Substitutions in a minibinder against a DUF3108 domain-containing protein

The target is a DUF3108 domain-containing protein from Armatimonadota, possibly a single domain of the full protein.

Target sequence: MKSIRTALLLSLATSAILATASFQGHTLKFSGKAGDVSTYRLTGEFEAQGMTVGLSALLKSKIVSVDANGDYTVEEEQSSMVITFGGQEMPMPPSPPTRSKMKANGEVISITGDDSGEDSYRAAALTSFYYPSKAINVGDSWTFEGKGDDKLGIKPFTATYKFEAVETVGKYETAKISYTVKETGGSIPATAKGLIWLDTKASEMIKLESAWENFPTPGAPEPITGKIKVEKVD

The site includes a hydrophobic patch on the target's strands (Met51, Ile83, Phe85, Met90) and a proline-rich loop from Met92 to Pro97. Other loops contribute the acidic Asp114, Asp115 and Glu222.

Starting minibinder, 84 residues: GPKNAEEAAAIERMIAYLEEDIAANEATIAEKSEALAALQAQEPGQENEEERQEGMRMNRILIKIAKLRLPRGERALRYSLRQR

Here is the predicted structure of the unmutated complex.
């Protein structure tokens, strides 16, 4: 089984950069450099058998390399993962680091360093942030159409984004972005819907709040429905 | 490989922990599956029906959690063995 961490960390890895002028809108694109490290706190609440199951973890993301064409490799490591139910906390075994190769626009190319099981690439595709192709202003929307890949188990999907506002989160000036991801293929389509806050200077995710429905999660015996929060740790 | 004796010892402690955790999860699956089957075999609708339903629900959840933990522990064990 694959860990939930793999799917979530790919979203984090795609959110680094900004170059913008005040009258030309905001340019959101990957700008990470080899050696860059970001740490995030993940929390989630999911329903199982009529009970709420809580999840917490620390997610560490390191940019390993950036190719001349803008493709990059990120190494992700989860720690301190705890599942909570019925008032009891159950620490999870540690997860080995994984590496993902990414296109600069957010598309996953490959996942290595972990046993890729069913849904690893599918979950990664659904949780990635797909950067707009041009500078955007508040109120602008953009979409990414995922064509799917039967070999990797990726189903077709549509990701739709709207730049809602500029908002300060902690010490960061952020682009607050609402989004919806919907699979358009398969018998039980997954959906995600929520808010993403990207640092306007680095295009790095600072905060995410999302509601998932029928979401494929590597390692889980069935799709999950619940809520996820991710916050950068300074 | 380990850089020094302290790192080597930490790797061995992690391996031992993971082997014990995997065995515990396997035992949990076996034990709770047996308990679930016993509850399922009881005649429904008796005076203890509420207790029976709660027991089945709890056993199902515990089995699911152990089945989630097992492959994660197995991957962690393979990784730790490669670091040895």
């Amino acid at each position: 089984m694959k860990s939930i961490r793999t799917a979530l960390l790919l979203s984090l890895a795609t959110s680094a950069i900004l170059a913008t002028a005040s009258f030309q809108g905001h340019t959101l694109k990957f700008s990470g450099k080899a050696g860059d490290v970001s740490t995030y706190r993940l929390t989630g609440e999911f329903e199982a058998q009529g009970m709420t199951v809580g999840l917490s973890a620390l997610l560490k993301s390191k940019i390993v390399s950036v190719d001349a064409n803008g493709d990059y490799t990120v190494e992700e490591e989860q720690s301190s993962m705890v599942i909570t139910f019925g008032g009891q906390e159950m620490p999870m075994p540690p997860s080995p680091p994984t590496r993902s190769k990414m296109k600069a626009n957010g598309e996953v190319i490959s996942i290595t360093g972990d046993d890729s099981g069913e849904d690893s690439y599918r979950a990664a595709a659904l949780t990635s942030f797909y950067y707009p192709s041009k500078a955007i202003n508040v109120g602008d929307s953009w979409t990414f159409e995922g064509k799917g890949d039967d070999k990797l188990g990726i189903k077709p999907f549509t990701a739709t984004y709207k730049f809602e506002a500029v908002e300060t989160v902690g010490k960061y000036e952020t682009a607050k972005i609402s989004y919806t991801v919907k699979e358009t293929g398969g018998s039980i389509p997954a959906t995600a819907k929520g808010l993403i806050w990207l640092d306007t200077k680095a295009s790095e995710m600072i905060k995410l709040e999302s509601a998932w429905e029928n979401f494929p999660t590597p390692g889980a015996p069935e799709p999950i429905t619940g809520k996820i929060k991710v916050e950068k740790v300074d | 490989g380990p850089k020094n004796a302290e790192e080597a010892a930490a790797i061995e402690r992690m391996i031992a922990y993971l082997e014990e955790d995997i065995a515990a999860n396997e035992a949990t699956i076996a034990e709770k599956s047996e308990a679930l089957a016993a509850l399922q075999a009881q005649e429904p609708g008796q005076e203890n029906e509420e207790e029976r339903q709660e027991g089945m629900r709890m056993n199902r959840i515990l089995i699911k959690i152990a089945k989630l933990r097992l492959p994660r522990g197995e991957r962690a064990l393979r990784y730790s063995l490669r670091q040895r």

The binder engages mainly through its second helix, with Ile61, Leu62 and Ile65 on the patch and Arg69, Arg72 and Tyr79 along the proline-rich loop. All structures and binding changes here come from computational prediction, with nothing measured at the bench.

Bottom line on Ala76Ile: poorer predicted binding than the starting design. Ala76, in the binder's second helix, only grazes target Pro94 and Pro96. The isoleucine variant cannot be placed reliably on the target, so its contacts are unknown, though a bulky branched side chain may fit badly beside the loop. The starting design remains the current lead.

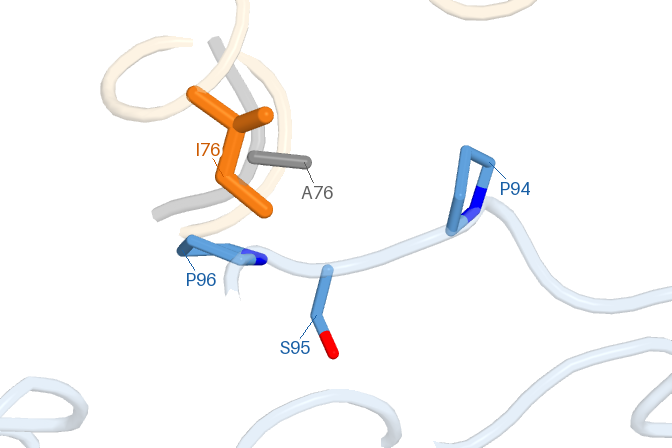
Ala76Ile near target Pro94, Ser95 and Pro96, with the old side chain in gray, the new one in orange and target residues in blue. The close-ups each come from a single predicted structure, whose polar contacts are dashed; some don't hold up in repeat predictions, and the text doesn't count them.

With Asp21Phe, the binder is expected to bind more tightly. Asp21, in the first helix, hardly reaches target Pro93, whereas phenylalanine rests against it. Aromatic rings pair well with proline rings, which plausibly explains the gain. Binder Leu18, Met58 and Arg69 also pick up contacts with target Pro93, Phe85 and Met90, respectively. This variant becomes the current lead.

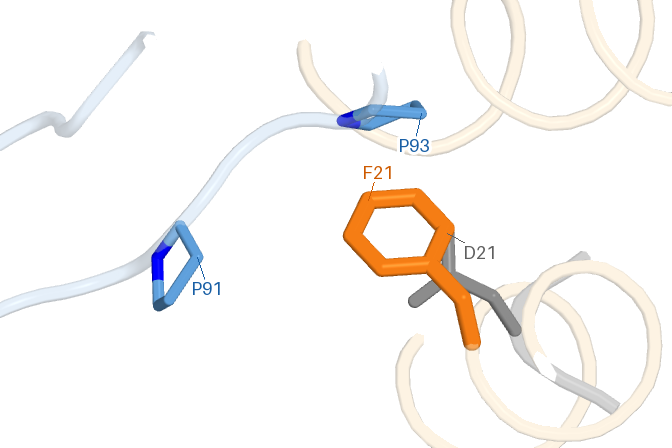
Asp21Phe beside target Pro91 and Pro93.

Following Arg69Met, the modelled complex shows impaired binding. Arg69, in the second helix, lies against target Met90 and Met92 and hydrogen-bonds to the backbone of Pro91. Methionine keeps the packing but cannot donate that bond, suggesting that nonpolar contact alone is insufficient here. Arg69 stays.

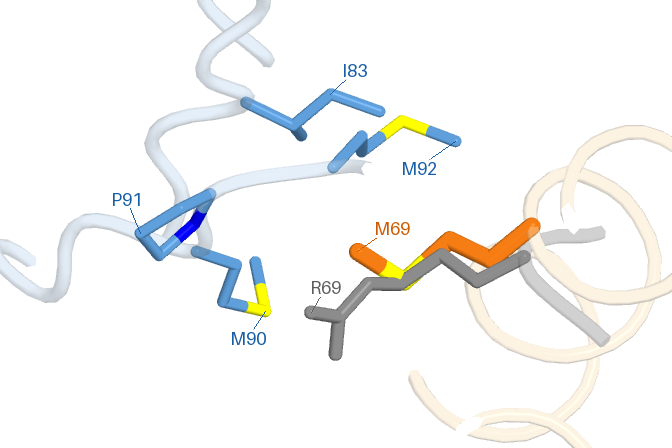
Arg69Met among target Ile83, Met90, Pro91 and Met92.

Leu18Phe vs. the current lead: a large advantage to the lead in predicted binding. Leu18 sits on target Pro93, about a helical turn from binder Phe21. The variant yields no trustworthy binding geometry, so crowding by a second ring is only a possible explanation. Leucine is kept.

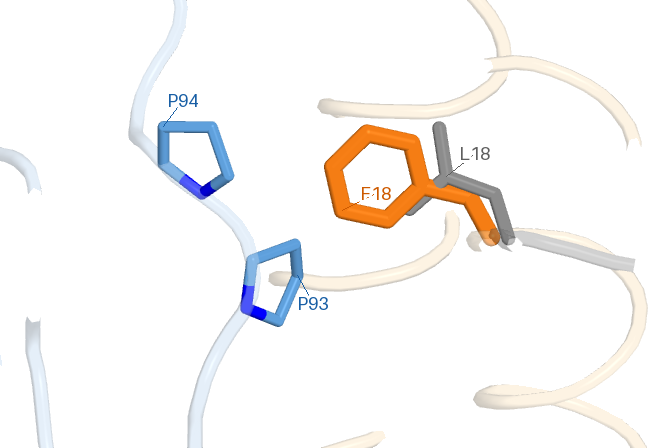
Leu18Phe laid onto the earlier design's pose, with target Pro93 and Pro94.

Quick pass on Arg75Val: it seems to hurt predicted binding severely. Arg75, in the second helix, only brushes target Pro96, Asp114, Asp115 and Ser116, and the valine variant has no dependable placement. Such light contacts do not explain so large a drop; valine's low helix propensity may contribute. The lead is unchanged.

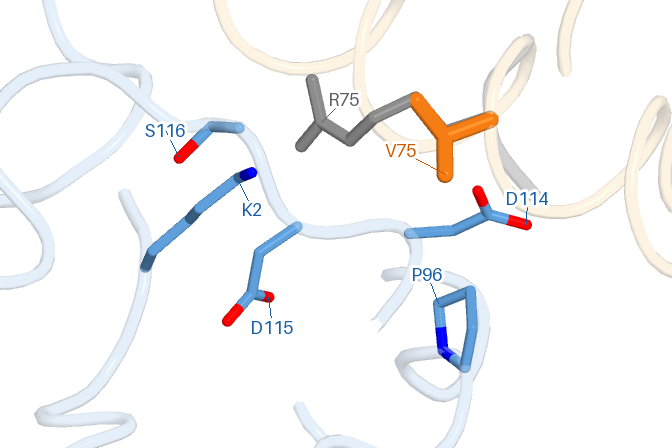
Arg75Val overlaid on the earlier design's pose, near target Pro96, Asp114, Asp115 and Ser116.

Pro71His is classified as strongly affinity-enhancing in the prediction. Pro71 lies within the second helix and makes no consistent target contact, while histidine reaches target Gly219. That contact may help, but so may removing proline, which lacks a backbone amide hydrogen and tends to distort helices. His71 joins Phe21 in the current lead.

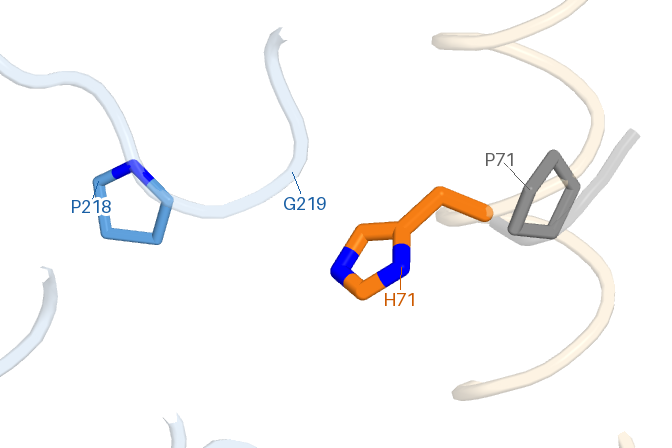
Pro71His next to target Pro218 and Gly219.

Bottom line on Ala76Val: much poorer computed binding. Valine presses against target Pro96, which alanine only skims, and binder Arg72 gains a contact with target Met81. However, binder Arg57 loses its packing with target Gln49, and binder Tyr79 comes away from target Pro97. The branched side chain may shift how the helix seats on the site. The substitution is dropped.

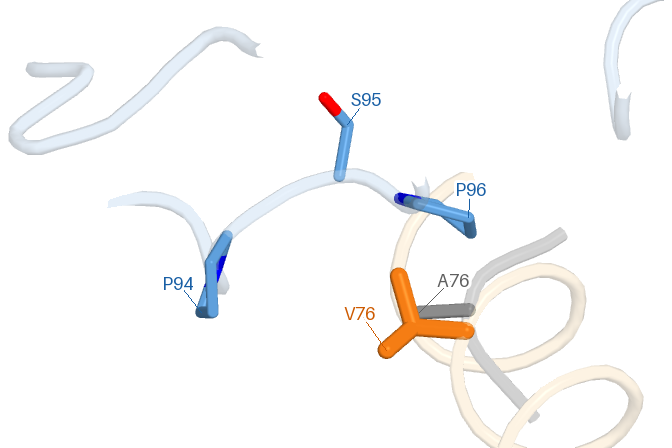
Ala76Val alongside target Pro94, Ser95 and Pro96.

With Ile61Val, the binder is expected to hold the target more tightly. Ile61, in the second helix, contacts target Ala48, Gln49, Met51 and Phe85. Valine, one carbon smaller, keeps all of these except Met51. The contacts alone do not explain the gain, although a smaller hydrophobic group may settle more easily against the patch. Val61 is carried forward in the current lead.

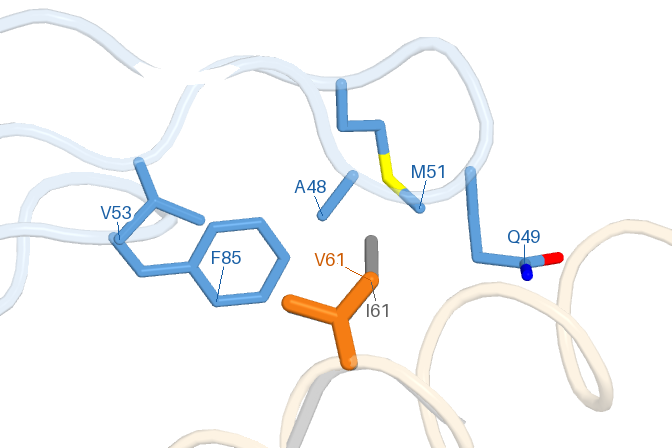
Ile61Val with target Ala48, Gln49, Met51, Val53 and Phe85.

Following Arg69Glu, the complex shows weaker predicted binding. Glutamate still touches target Met92 but loses Met90 and the hydrogen bond to Pro91, as a carboxylate has no hydrogen to offer a backbone carbonyl. Elsewhere, binder Phe21 gains target Met92, while binder Leu68 and Arg75 lose packing with target Met1 and Asp115, respectively. The lead keeps arginine.

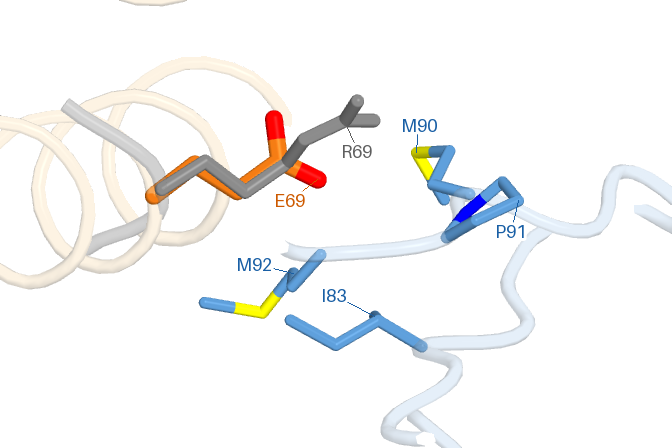
Arg69Glu near target Ile83, Met90, Pro91 and Met92.

Arg75Lys vs. the current lead: about a tie in predicted binding. In this lead, Arg75 lies against target Pro96, Asp114 and Asp115 and forms a salt bridge with Asp115. Lysine preserves the bridge and the packing with Pro96 and Asp114, as suits another long, positive side chain. Binder Leu68 loses target Met1, and binder His71 loses a hydrogen bond it now makes in the lead to target Lys2, both without evident cost. The substitution is not adopted.

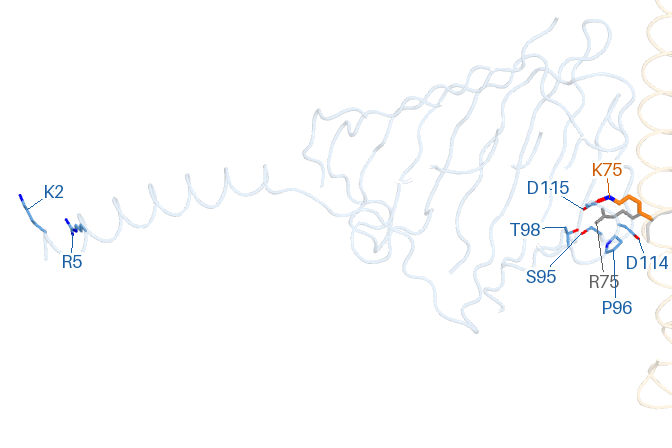
Arg75Lys among target Lys2, Pro96, Asp114 and Asp115.

Quick pass on Ala76Ser: it seems neutral for modelled binding. Where alanine makes only glancing contact, serine adds a hydrogen bond to the backbone of target Pro94. The cost of stripping water from the hydroxyl may offset that bond. Taken with isoleucine and valine, this suggests that small size is what matters at position 76. The lead retains alanine.

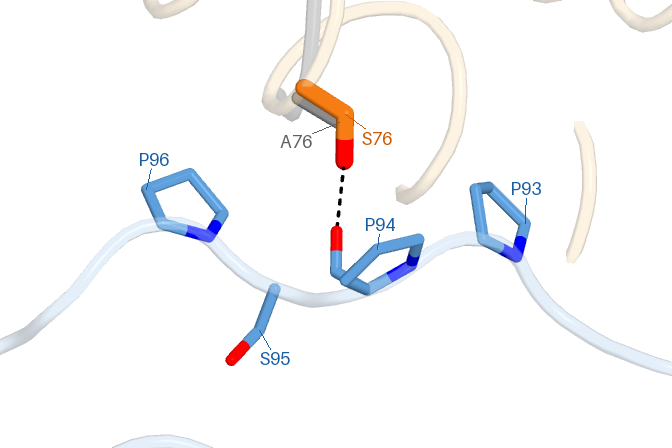
Ala76Ser beside the target loop from Pro93 to Pro96.

Arg75Val, now made in the lead carrying His71 and Val61, is classified as strongly reducing predicted affinity. It removes the side chain that bridges to target Asp115, and again the complex cannot be modelled with confidence. Valine also fares badly in the earlier lead, which lacks that bridge, so losing the charge pair is unlikely to be the whole cause. Arg75 stays.

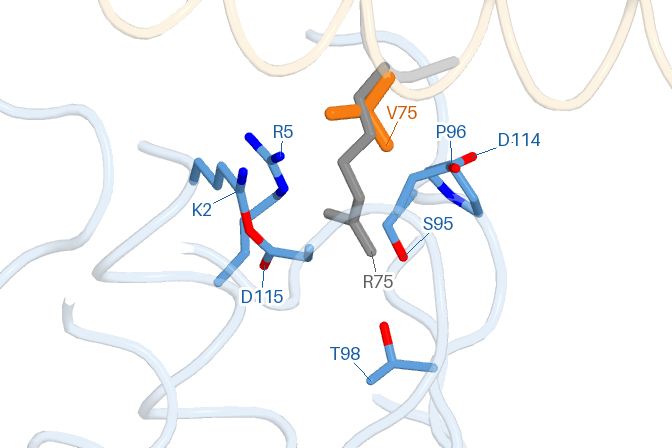
Arg75Val superimposed on the earlier design's pose, with target Lys2, Pro96, Asp114 and Asp115.

Bottom line on His71Asp: predicted binding is essentially unaffected. His71 rests against target Lys2 and hydrogen-bonds to it, whereas aspartate makes no lasting target contact. Since histidine's contacts appear dispensable, the gain from Pro71His probably comes mostly from relieving the helix of proline. The lead keeps His71.

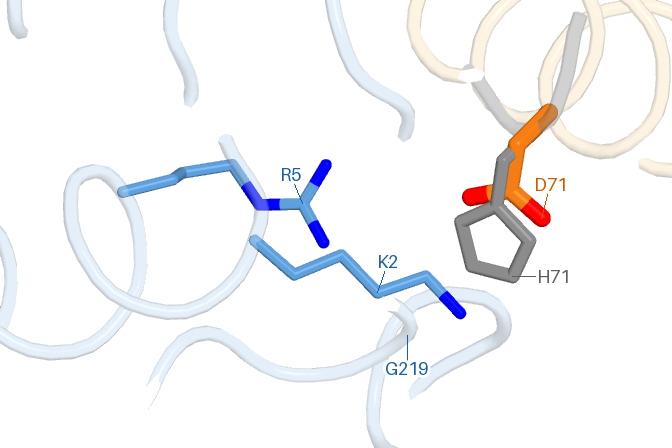
His71Asp near target Lys2, Arg5 and Gly219.

With Arg75Leu, the binder is expected to bind about as tightly. Leucine touches target Asp115 but gives up the salt bridge and the contacts with Pro96 and Asp114, and binder His71 loses its hydrogen bond to target Lys2. Positive charge therefore looks optional. Arginine, lysine and leucine all suit helices, which points to valine's branching next to the backbone as its likely problem. The lead is unchanged.

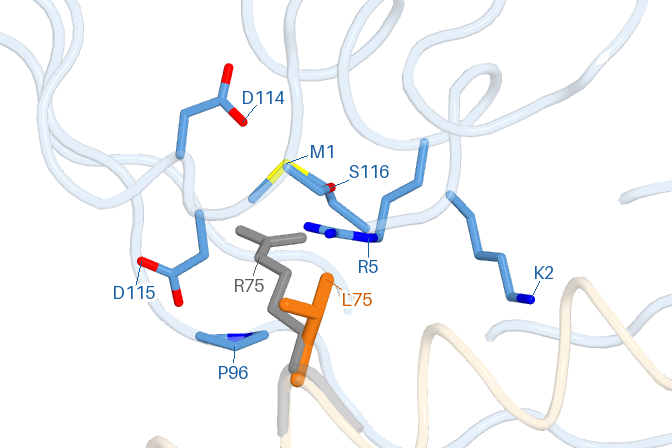
Arg75Leu with target Lys2, Pro96, Asp114, Asp115 and Ser116.

Following Arg69Lys, the computed complex shows impaired binding. Lysine keeps the charge and the contact with target Met92, but loses Met90 and the Pro91 hydrogen bond. Binder Leu68 and His71 also lose packing with target Met1 and Lys2, respectively. Every replacement tried at position 69 lacks the Pro91 bond, suggesting that arginine's reach and guanidinium group matter more than charge alone. Arg69 is retained.

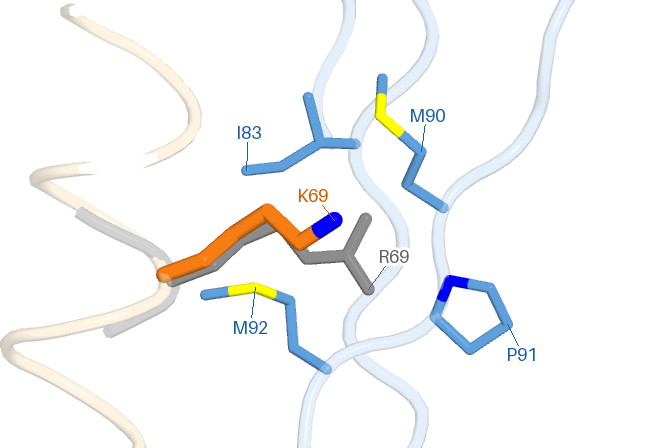
Arg69Lys beside target Ile83, Met90, Pro91 and Met92.

The best design overall carries Asp21Phe, Ile61Val and Pro71His. Its predicted binding is far better than that of the starting design, and its interface is modelled with confidence.

Final sequence: GPKNAEEAAAIERMIAYLEEFIAANEATIAEKSEALAALQAQEPGQENEEERQEGMRMNRVLIKIAKLRLHRGERALRYSLRQR

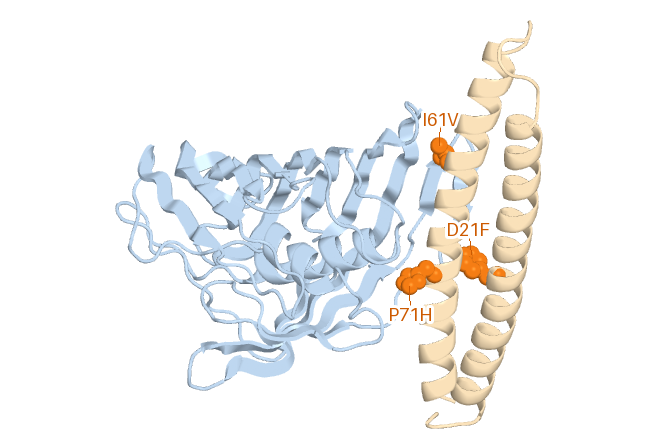
The whole final complex, with the target in pale blue, the binder in pale orange and the side chains that differ from the start as orange spheres.

Against this target, the predictions favor a proline-free second helix that lays Met58, Val61, Leu62 and Ile65 on the patch around target Phe85, with valine preferred to isoleucine at 61. Along the proline-rich stretch, they favor binder Leu18 and Phe21 on target Pro93, and arginine at 69 to reach the target's Pro91 backbone. Binder Arg72 hydrogen-bonds to target Gln78 and Pro93, binder Lys64 pairs with target Glu222, and binder Tyr79 covers target Pro96 and Pro97, though no variant tests these positions.

Binder position 71 accepts histidine or aspartate, 75 accepts arginine, lysine or leucine, and 76 does best kept small, as alanine or serine. The predictions argue against phenylalanine at 18, methionine, glutamate or lysine at 69, proline at 71, valine at 75, and valine or isoleucine at 76.